# Designing an antibody against a Cro/CI family transcriptional regulator

The target was a Cro/CI family transcriptional regulator: MRNNLKYYRELRGLTTRELAKRSRVSQAHIVFIEQEKRAPTIPIARRIAKALDCELDEIFPEEYEHLKI

The starting antibody Fv, numbered sequentially along each chain: VH: EVQLVESGGGLVQPGGSLRLSCATSGYNFELSTIHWVRQAPGKGLEWVASIVVGIEVTNYNQRFKGRFTISLDKSKRTAYLQMNSLRAEDTAVYYCASGQLKTLEYWGQGTLVTVSS VL: DIQMTQSPSSLSASVGDRVTITCRASQSLSSYGTQSLHWYQQKPGKAPKVLISYASSLESGVPSRFSGSGSGTDFTLTISSLQPEDFATYYCQHNRRHTATFGQGTKVEIK

In silico complex, binder last:
Amino acid sequence: MRNNLKYYRELRGLTTRELAKRSRVSQAHIVFIEQEKRAPTIPIARRIAKALDCELDEIFPEEYEHLKI
Amino acid sequence: EVQLVESGGGLVQPGGSLRLSCATSGYNFELSTIHWVRQAPGKGLEWVASIVVGIEVTNYNQRFKGRFTISLDKSKRTAYLQMNSLRAEDTAVYYCASGQLKTLEYWGQGTLVTVSS
Amino acid sequence: DIQMTQSPSSLSASVGDRVTITCRASQSLSSYGTQSLHWYQQKPGKAPKVLISYASSLESGVPSRFSGSGSGTDFTLTISSLQPEDFATYYCQHNRRHTATFGQGTKVEIK
Repeated sequence: MRNNLKYYRELRGLTTRELAKRSRVSQAHIVFIEQEKRAPTIPIARRIAKALDCELDEIFPEEYEHLKI
Repeated sequence: EVQLVESGGGLVQPGGSLRLSCATSGYNFELSTIHWVRQAPGKGLEWVASIVVGIEVTNYNQRFKGRFTISLDKSKRTAYLQMNSLRAEDTAVYYCASGQLKTLEYWGQGTLVTVSS
Repeated sequence: DIQMTQSPSSLSASVGDRVTITCRASQSLSSYGTQSLHWYQQKPGKAPKVLISYASSLESGVPSRFSGSGSGTDFTLTISSLQPEDFATYYCQHNRRHTATFGQGTKVEIK
């Protein structure tokens, strides 16, 4: 699944390790999501969005648009 | 030093078109969002459009539906605002602004657009 | 979508006065506990500048007499002791729904 996670992480000036710490999501999980090898659950996506100060559909434009969290 | 410099403003008749330019320097252009914000004489700030530079995602104030288009030339580190079907109420100072976060951190000096017969 | 109302539209105050400006949104500006509401100052003939981000975070170089508070739909900018250089128009701005919408502004005049 395409996403903008890497772009917004870099926009905020965070490494994957720093984002992992802020979001309480493992670094490995963040790397898999950025590589489009794993889609996050809704709770994981929310923690990432909060940590990046983004709306879910900025990071995951096609996956979460209809859920409106 | 961060600089944003608007140009392309001027006098235009109703129904006409103008293209504004925002030349940027001194910061990470690829990791930024560029906005156009206008201010009519004696009035408040009105957001017009934005573009997330690195992924080229555009957003528009629906009030300007279909008349205004934001675009980039990445090789020149420049954003544009194409304004078509101009009306007298589009008379304003047009600012470009940019930032890496959700705030509009850097601003240009503005360029005046006057739409008058 | 999200309507924003600043109060008052204008005010006059004396040097040393405490000034309070409010911003009310028609829907919550909270996004995962973060308040997506920012305050700007614009002096005559100048471009705006950011004073306060995320409701309450004071920007670098901004005097400590400025403070922000609020959450959800109701936000306040306070100038604890008004100075002559604070003559300006103040705007709130939100970022919800992929926008950068400004309130209508509050003009502060020094008596």

All structures and binding outcomes here were computed, not measured.

## Heavy-chain K102R

We began in CDR-H3, where heavy-chain Lys102 touched the target's Asp53 and formed a salt bridge with Glu58, close to positively charged Arg12. As far as predicted binding went, K102R was beneficial, and it became the parent sequence. Arginine kept the bridge and hydrogen-bonded to the Asp53 backbone, a plausible gain from its broader charged tip.

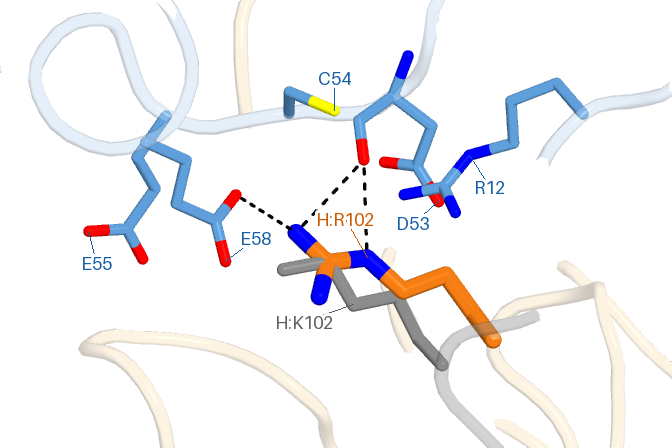
Heavy-chain K102R (old side chain gray, new orange) near target Arg12, Asp53 and Glu58 (blue). Throughout, dashed lines are the polar contacts of just the one model drawn; the text follows the consensus of the predictions, so the two can differ.

## Heavy-chain R102F / light-chain Y54W

Next, aromatic rings replaced Arg102 and light-chain Tyr54 in CDR-L2, both hydrogen-bonded to the target's Asp53. Binding-wise, the variant was predicted to be severely impaired, and we kept the parent. No reliable complex emerged. Losing polar groups beside an acidic patch may have hurt, though neither change was tested alone.

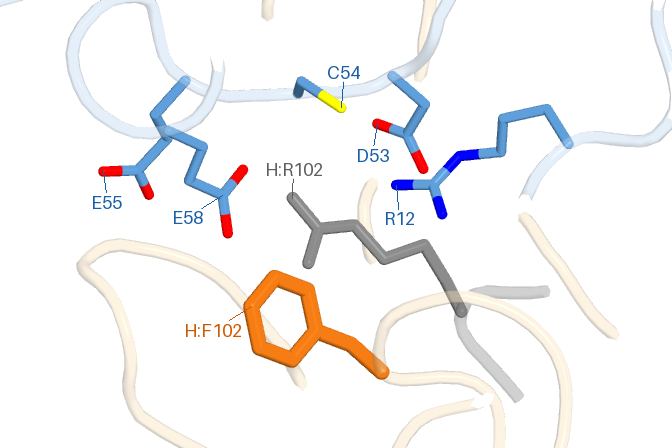
Heavy-chain R102F overlaid on the parent's pose, near target Arg12, Asp53 and Glu58.

## Heavy-chain I55L/L101T

Ile55 in CDR-H2 lay against the target's Asn4, Tyr7 and Tyr8, while Leu101 in CDR-H3 rested on Arg12. So here was the deal with I55L/L101T: it was predicted to bind better, and both changes stayed. Leucine kept the same partners, while threonine only grazed Arg12. The contacts left the gain unexplained.

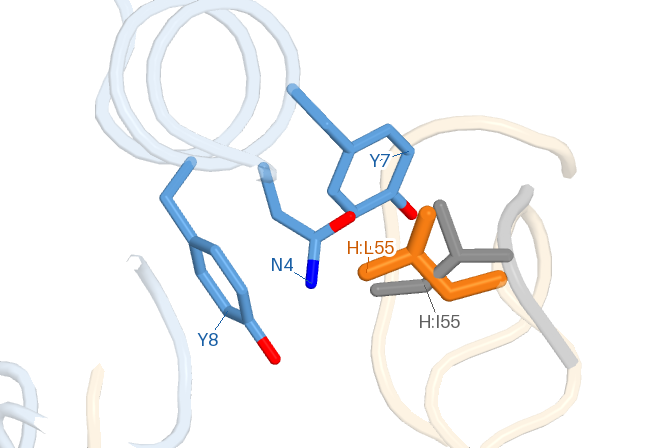
Heavy-chain I55L beside target Asn4, Tyr7 and Tyr8.

## Heavy-chain L55E/R102W

This trial changed both Leu55, on the target's tyrosines, and Arg102, bridged to its Glu58. For modelled binding, L55E/R102W was highly detrimental and was dropped. There was no trustworthy pose to inspect. Putting charge against aromatic rings could have been costly, as could trading a salt bridge for bulk.

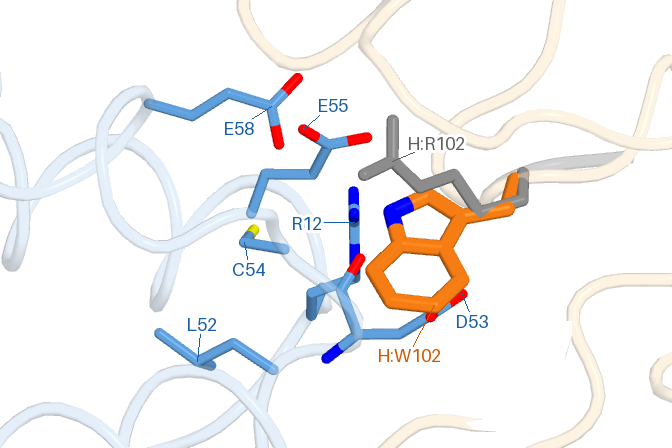
Heavy-chain R102W overlaid on the parent's pose, near target Arg12, Asp53 and Glu58.

## Heavy-chain V52W/L55Y

Val52 and Leu55, both in CDR-H2, shared contact with the target's Tyr7. Per the model, V52W/L55Y probably impaired recognition severely, so the parent stood. The antibody could not be placed with confidence. Perhaps the new rings crowded a surface that suited smaller aliphatic side chains.

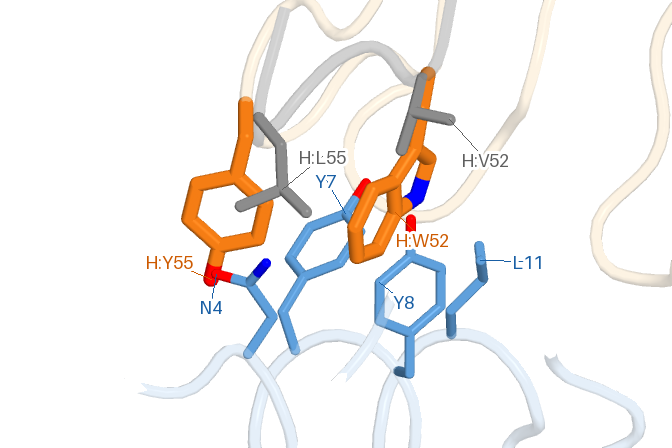
Heavy-chain V52W/L55Y overlaid on the parent's pose, near target Asn4, Tyr7, Tyr8 and Leu11.

## Heavy-chain I34T/Q100R

Ile34 in CDR-H1 had no lasting target contact. Gln100 in CDR-H3 touched the target's Leu11 and hydrogen-bonded to its backbone, while its own backbone bonded to Arg12. The I34T/Q100R binder was a stronger predicted hit and became the parent. Arginine kept those interactions and also reached the Glu10 backbone. Backbone carbonyls near a helix end can suit a positive side chain, although Thr34, still without steady contact, might have helped indirectly.

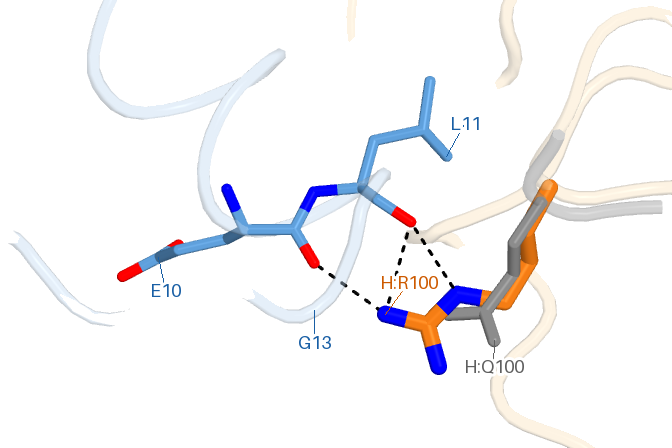
Heavy-chain Q100R beside target Glu10, Leu11 and Gly13.

## Heavy-chain T101D

Here aspartate replaced Thr101, which only brushed the target's Arg12. As far as predicted binding went, T101D was strongly detrimental, and threonine stayed.

Aspartate did form a salt bridge with Arg12, and light-chain Thr34 and His98 gained contacts with the target's Asp53 and Asp57. But heavy-chain Leu31 lost Glu10, and the backbone hydrogen bonds from Gly54 to Tyr7 and Arg100 to Arg12 disappeared. The new charge pair apparently came at the expense of the surrounding fit.

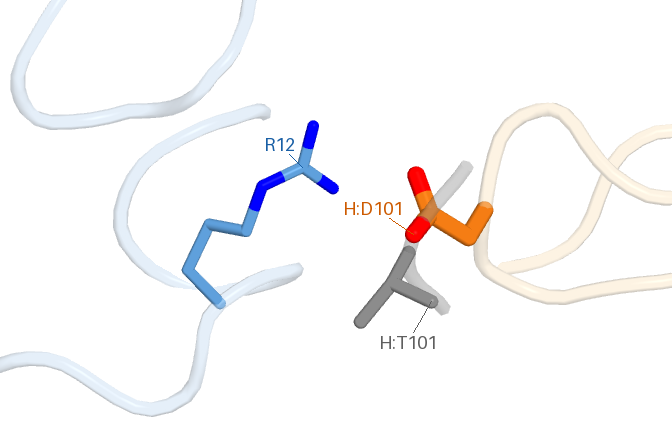
Heavy-chain T101D beside target Arg12.

## Heavy-chain T33I

Thr33 in CDR-H1 made no consistent contact with the target. Binding-wise, T33I was predicted to be improved, and we carried it forward. Isoleucine settled against the target's Leu11, and heavy-chain Arg102 picked up contact with Asp53. Covering a hydrophobic side chain with another was the likely benefit.

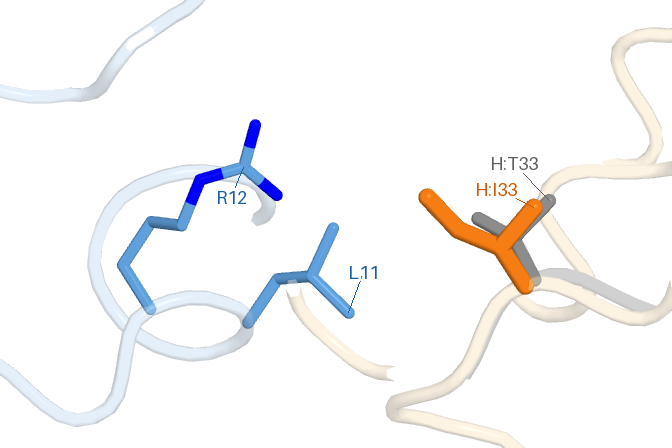
Heavy-chain T33I beside target Leu11 and Arg12.

## Heavy-chain V57I/R102K

Val57 in CDR-H2 had no steady partner, while Arg102 engaged the target's Asp53 and Glu58. Here was the deal with V57I/R102K: predicted binding was about the same, so the parent remained. Isoleucine only skimmed the target's Asn4. Lysine lost the hydrogen bond to Asp53 but kept the Glu58 bridge, which perhaps sufficed.

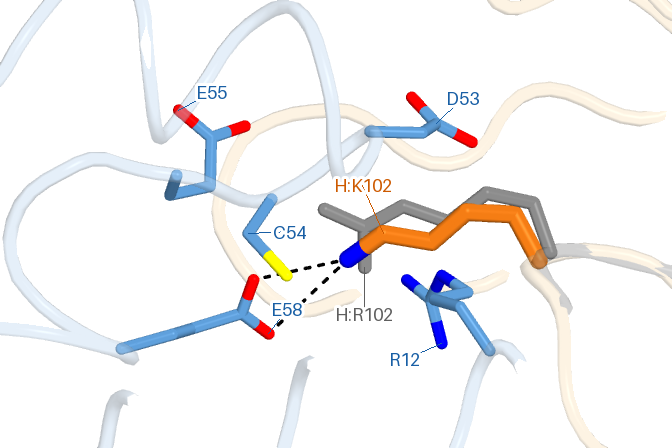
Heavy-chain R102K near target Arg12, Asp53 and Glu58.

## Heavy-chain S32K / light-chain Y32P

Heavy-chain Ser32 in CDR-H1 lightly touched the target's Tyr7 and Leu11. Light-chain Tyr32 in CDR-L1 lay against Lys50 and bonded to it through its backbone. For predicted binding, S32K/Y32P was very detrimental, and we discarded it.

Lysine added no contacts, and proline lost the hydrogen bond and most of the packing. That loss may have mattered most, though the changes were not separated. New bonds from heavy-chain Arg102 to Asp53 and light-chain His98 to Glu58 did not compensate.

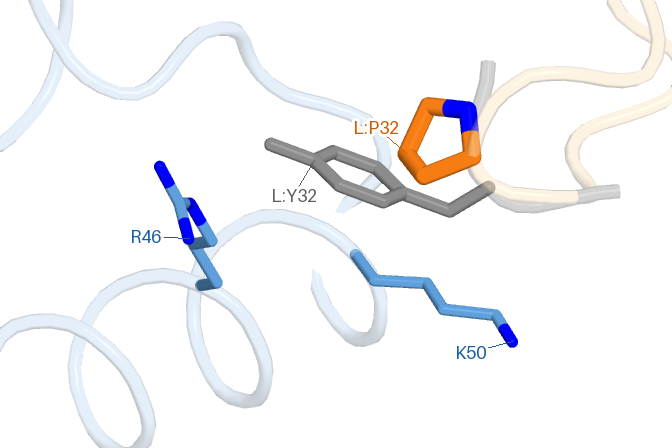
Light-chain Y32P beside target Arg46 and Lys50.

## Heavy-chain L55F/T101S

We returned to Leu55, against the target's Asn4, Tyr7 and Tyr8, and Thr101, at the edge of Arg12. Per the model, L55F/T101S probably impaired recognition badly, leaving the parent in place. Both residues kept their partners, and heavy-chain Arg102 even gained a salt bridge with Asp53, so the contacts offered no explanation.

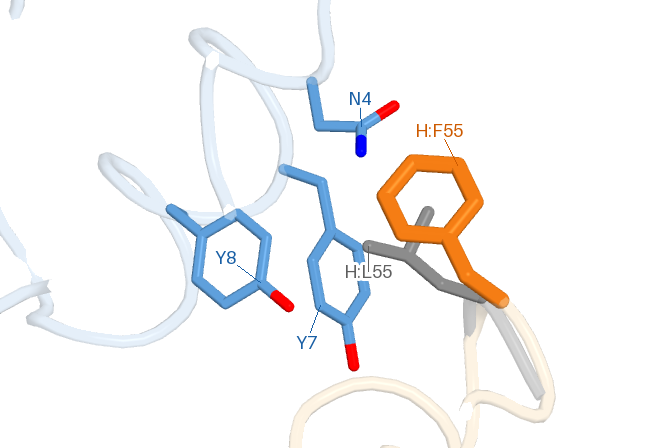
Heavy-chain L55F beside target Asn4, Tyr7 and Tyr8.

## Heavy-chain R102N / light-chain H98K

Arg102 engaged the target's Asp53 and Glu58. Light-chain His98 in CDR-L3 touched Glu55 and Glu58 and hydrogen-bonded to Asp57. The R102N/H98K binder was a comparable predicted hit and was not adopted. Asparagine gave up the Glu58 bridge but hydrogen-bonded to Asp53's backbone and side chain, while lysine formed a salt bridge with Asp57. Gains and losses may have cancelled.

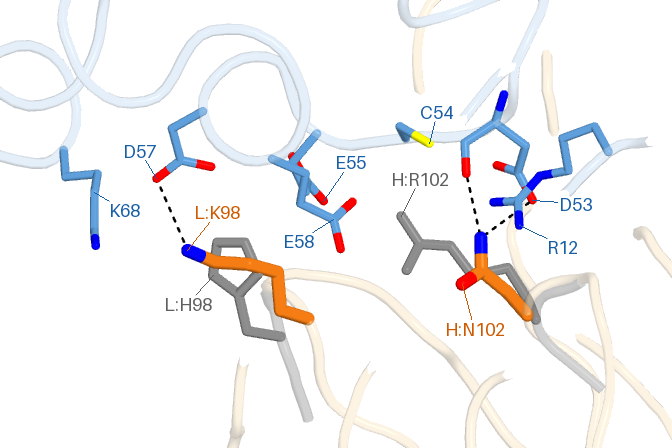
Heavy-chain R102N and light-chain H98K near target Arg12, Asp53, Glu55, Asp57 and Glu58.

## Heavy-chain L31F / light-chain Y54K

Leu31 in CDR-H1 rested on the target's Tyr7 and Glu10, and light-chain Tyr54 hydrogen-bonded to Asp53. As far as modelled binding went, L31F/Y54K was neutral, so the parent stayed. Phenylalanine also reached Leu11, and lysine formed a salt bridge with Asp53. Each seemed to preserve its predecessor's role.

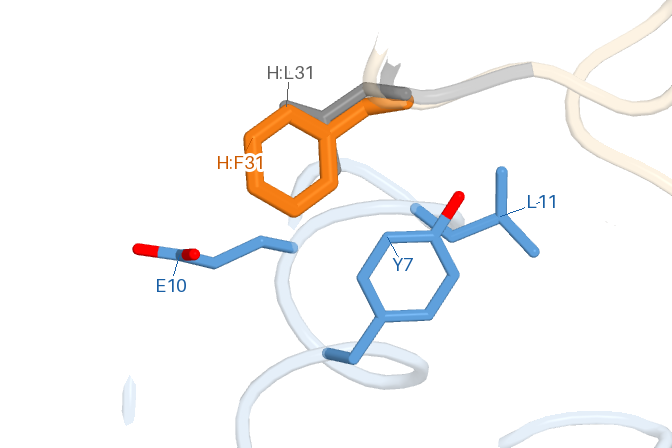
Heavy-chain L31F beside target Tyr7, Glu10 and Leu11.

## Heavy-chain G54L / light-chain R96H

Gly54 in CDR-H2 hydrogen-bonded through its backbone to the target's Tyr7, and light-chain Arg96 in CDR-L3 paired with Glu55. Binding-wise, G54L/R96H was predicted to be greatly impaired, and we set it aside. No dependable pose was found. Leucine might have distorted the loop, or the mostly uncharged histidine might have forfeited the salt bridge.

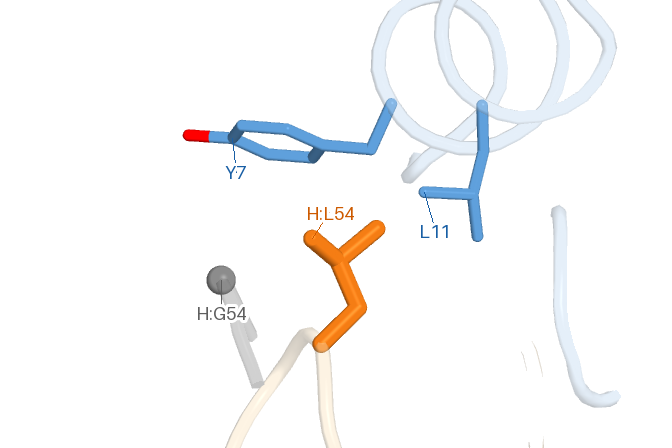
Heavy-chain G54L near target Tyr7 and Leu11.

## Light-chain L29V

Leu29 in CDR-L1 had no persistent target contact. The deal with L29V was that predicted binding hardly moved, and leucine stayed. Valine made no steady contact either, which probably explains the result, although heavy-chain Arg102 lost its packing against the target's Asp53.

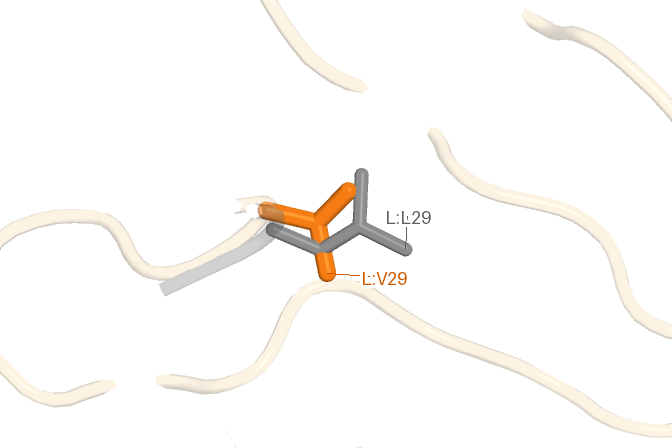
Light-chain L29V, with no target residue close enough to draw.

## Heavy-chain R102K

This trial isolated the return to lysine at Arg102, the partner of the target's Asp53 and Glu58. For predicted binding, R102K was neutral, and arginine stayed. Lysine again kept the salt bridge and lost the backbone hydrogen bond. Arginine's early advantage therefore seemed to depend on the surrounding sequence.

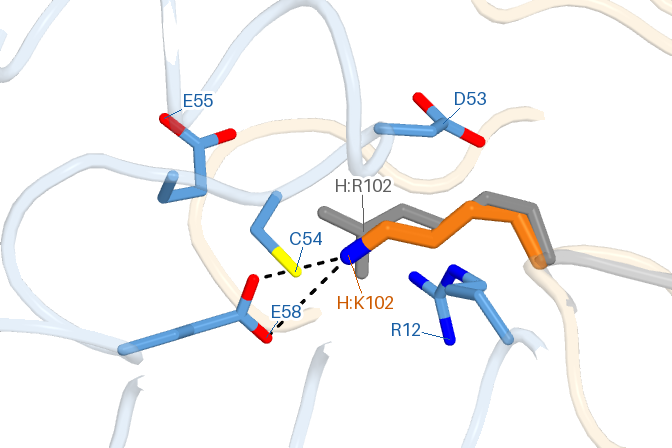
Heavy-chain R102K near target Arg12, Asp53 and Glu58.

## What this target wants

The best design carried heavy-chain T33I/I34T/I55L/Q100R/L101T/K102R. It had a confidently modelled interface and was predicted to bind far better than the start.

Its sequence was: VH: EVQLVESGGGLVQPGGSLRLSCATSGYNFELSITHWVRQAPGKGLEWVASIVVGLEVTNYNQRFKGRFTISLDKSKRTAYLQMNSLRAEDTAVYYCASGRTRTLEYWGQGTLVTVSS VL: DIQMTQSPSSLSASVGDRVTITCRASQSLSSYGTQSLHWYQQKPGKAPKVLISYASSLESGVPSRFSGSGSGTDFTLTISSLQPEDFATYYCQHNRRHTATFGQGTKVEIK

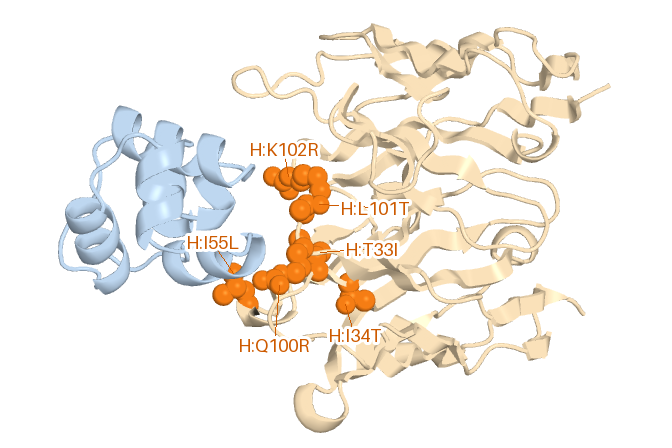
The final complex, with the target pale blue, the antibody pale orange and changed side chains as orange spheres.

Around the target's Tyr7, Tyr8 and Leu11, the predictions favored hydrophobic heavy-chain residues: Leu31, Ile33, Val52 and Leu55, with phenylalanine tolerated at 31. The favored design also kept backbone hydrogen bonds from heavy-chain Glu30 and Gly54 to Tyr7, and used Arg100 to reach the Glu10 and Leu11 backbone.

At the acidic patch of Asp53, Glu55, Asp57 and Glu58, they favored positive or hydrogen-bonding side chains: arginine or lysine at heavy-chain 102, alongside light-chain Tyr54, Arg96 and His98. Light-chain Tyr32 covered the neighboring Lys50.

The predictions argued against aspartate at heavy-chain 101, despite its salt bridge. They also disfavored aromatics at heavy-chain 52, 55 or 102, glutamate at 55, leucine at 54 and proline at light-chain 32, but these were tested only in pairs of changes, so their individual costs remained uncertain.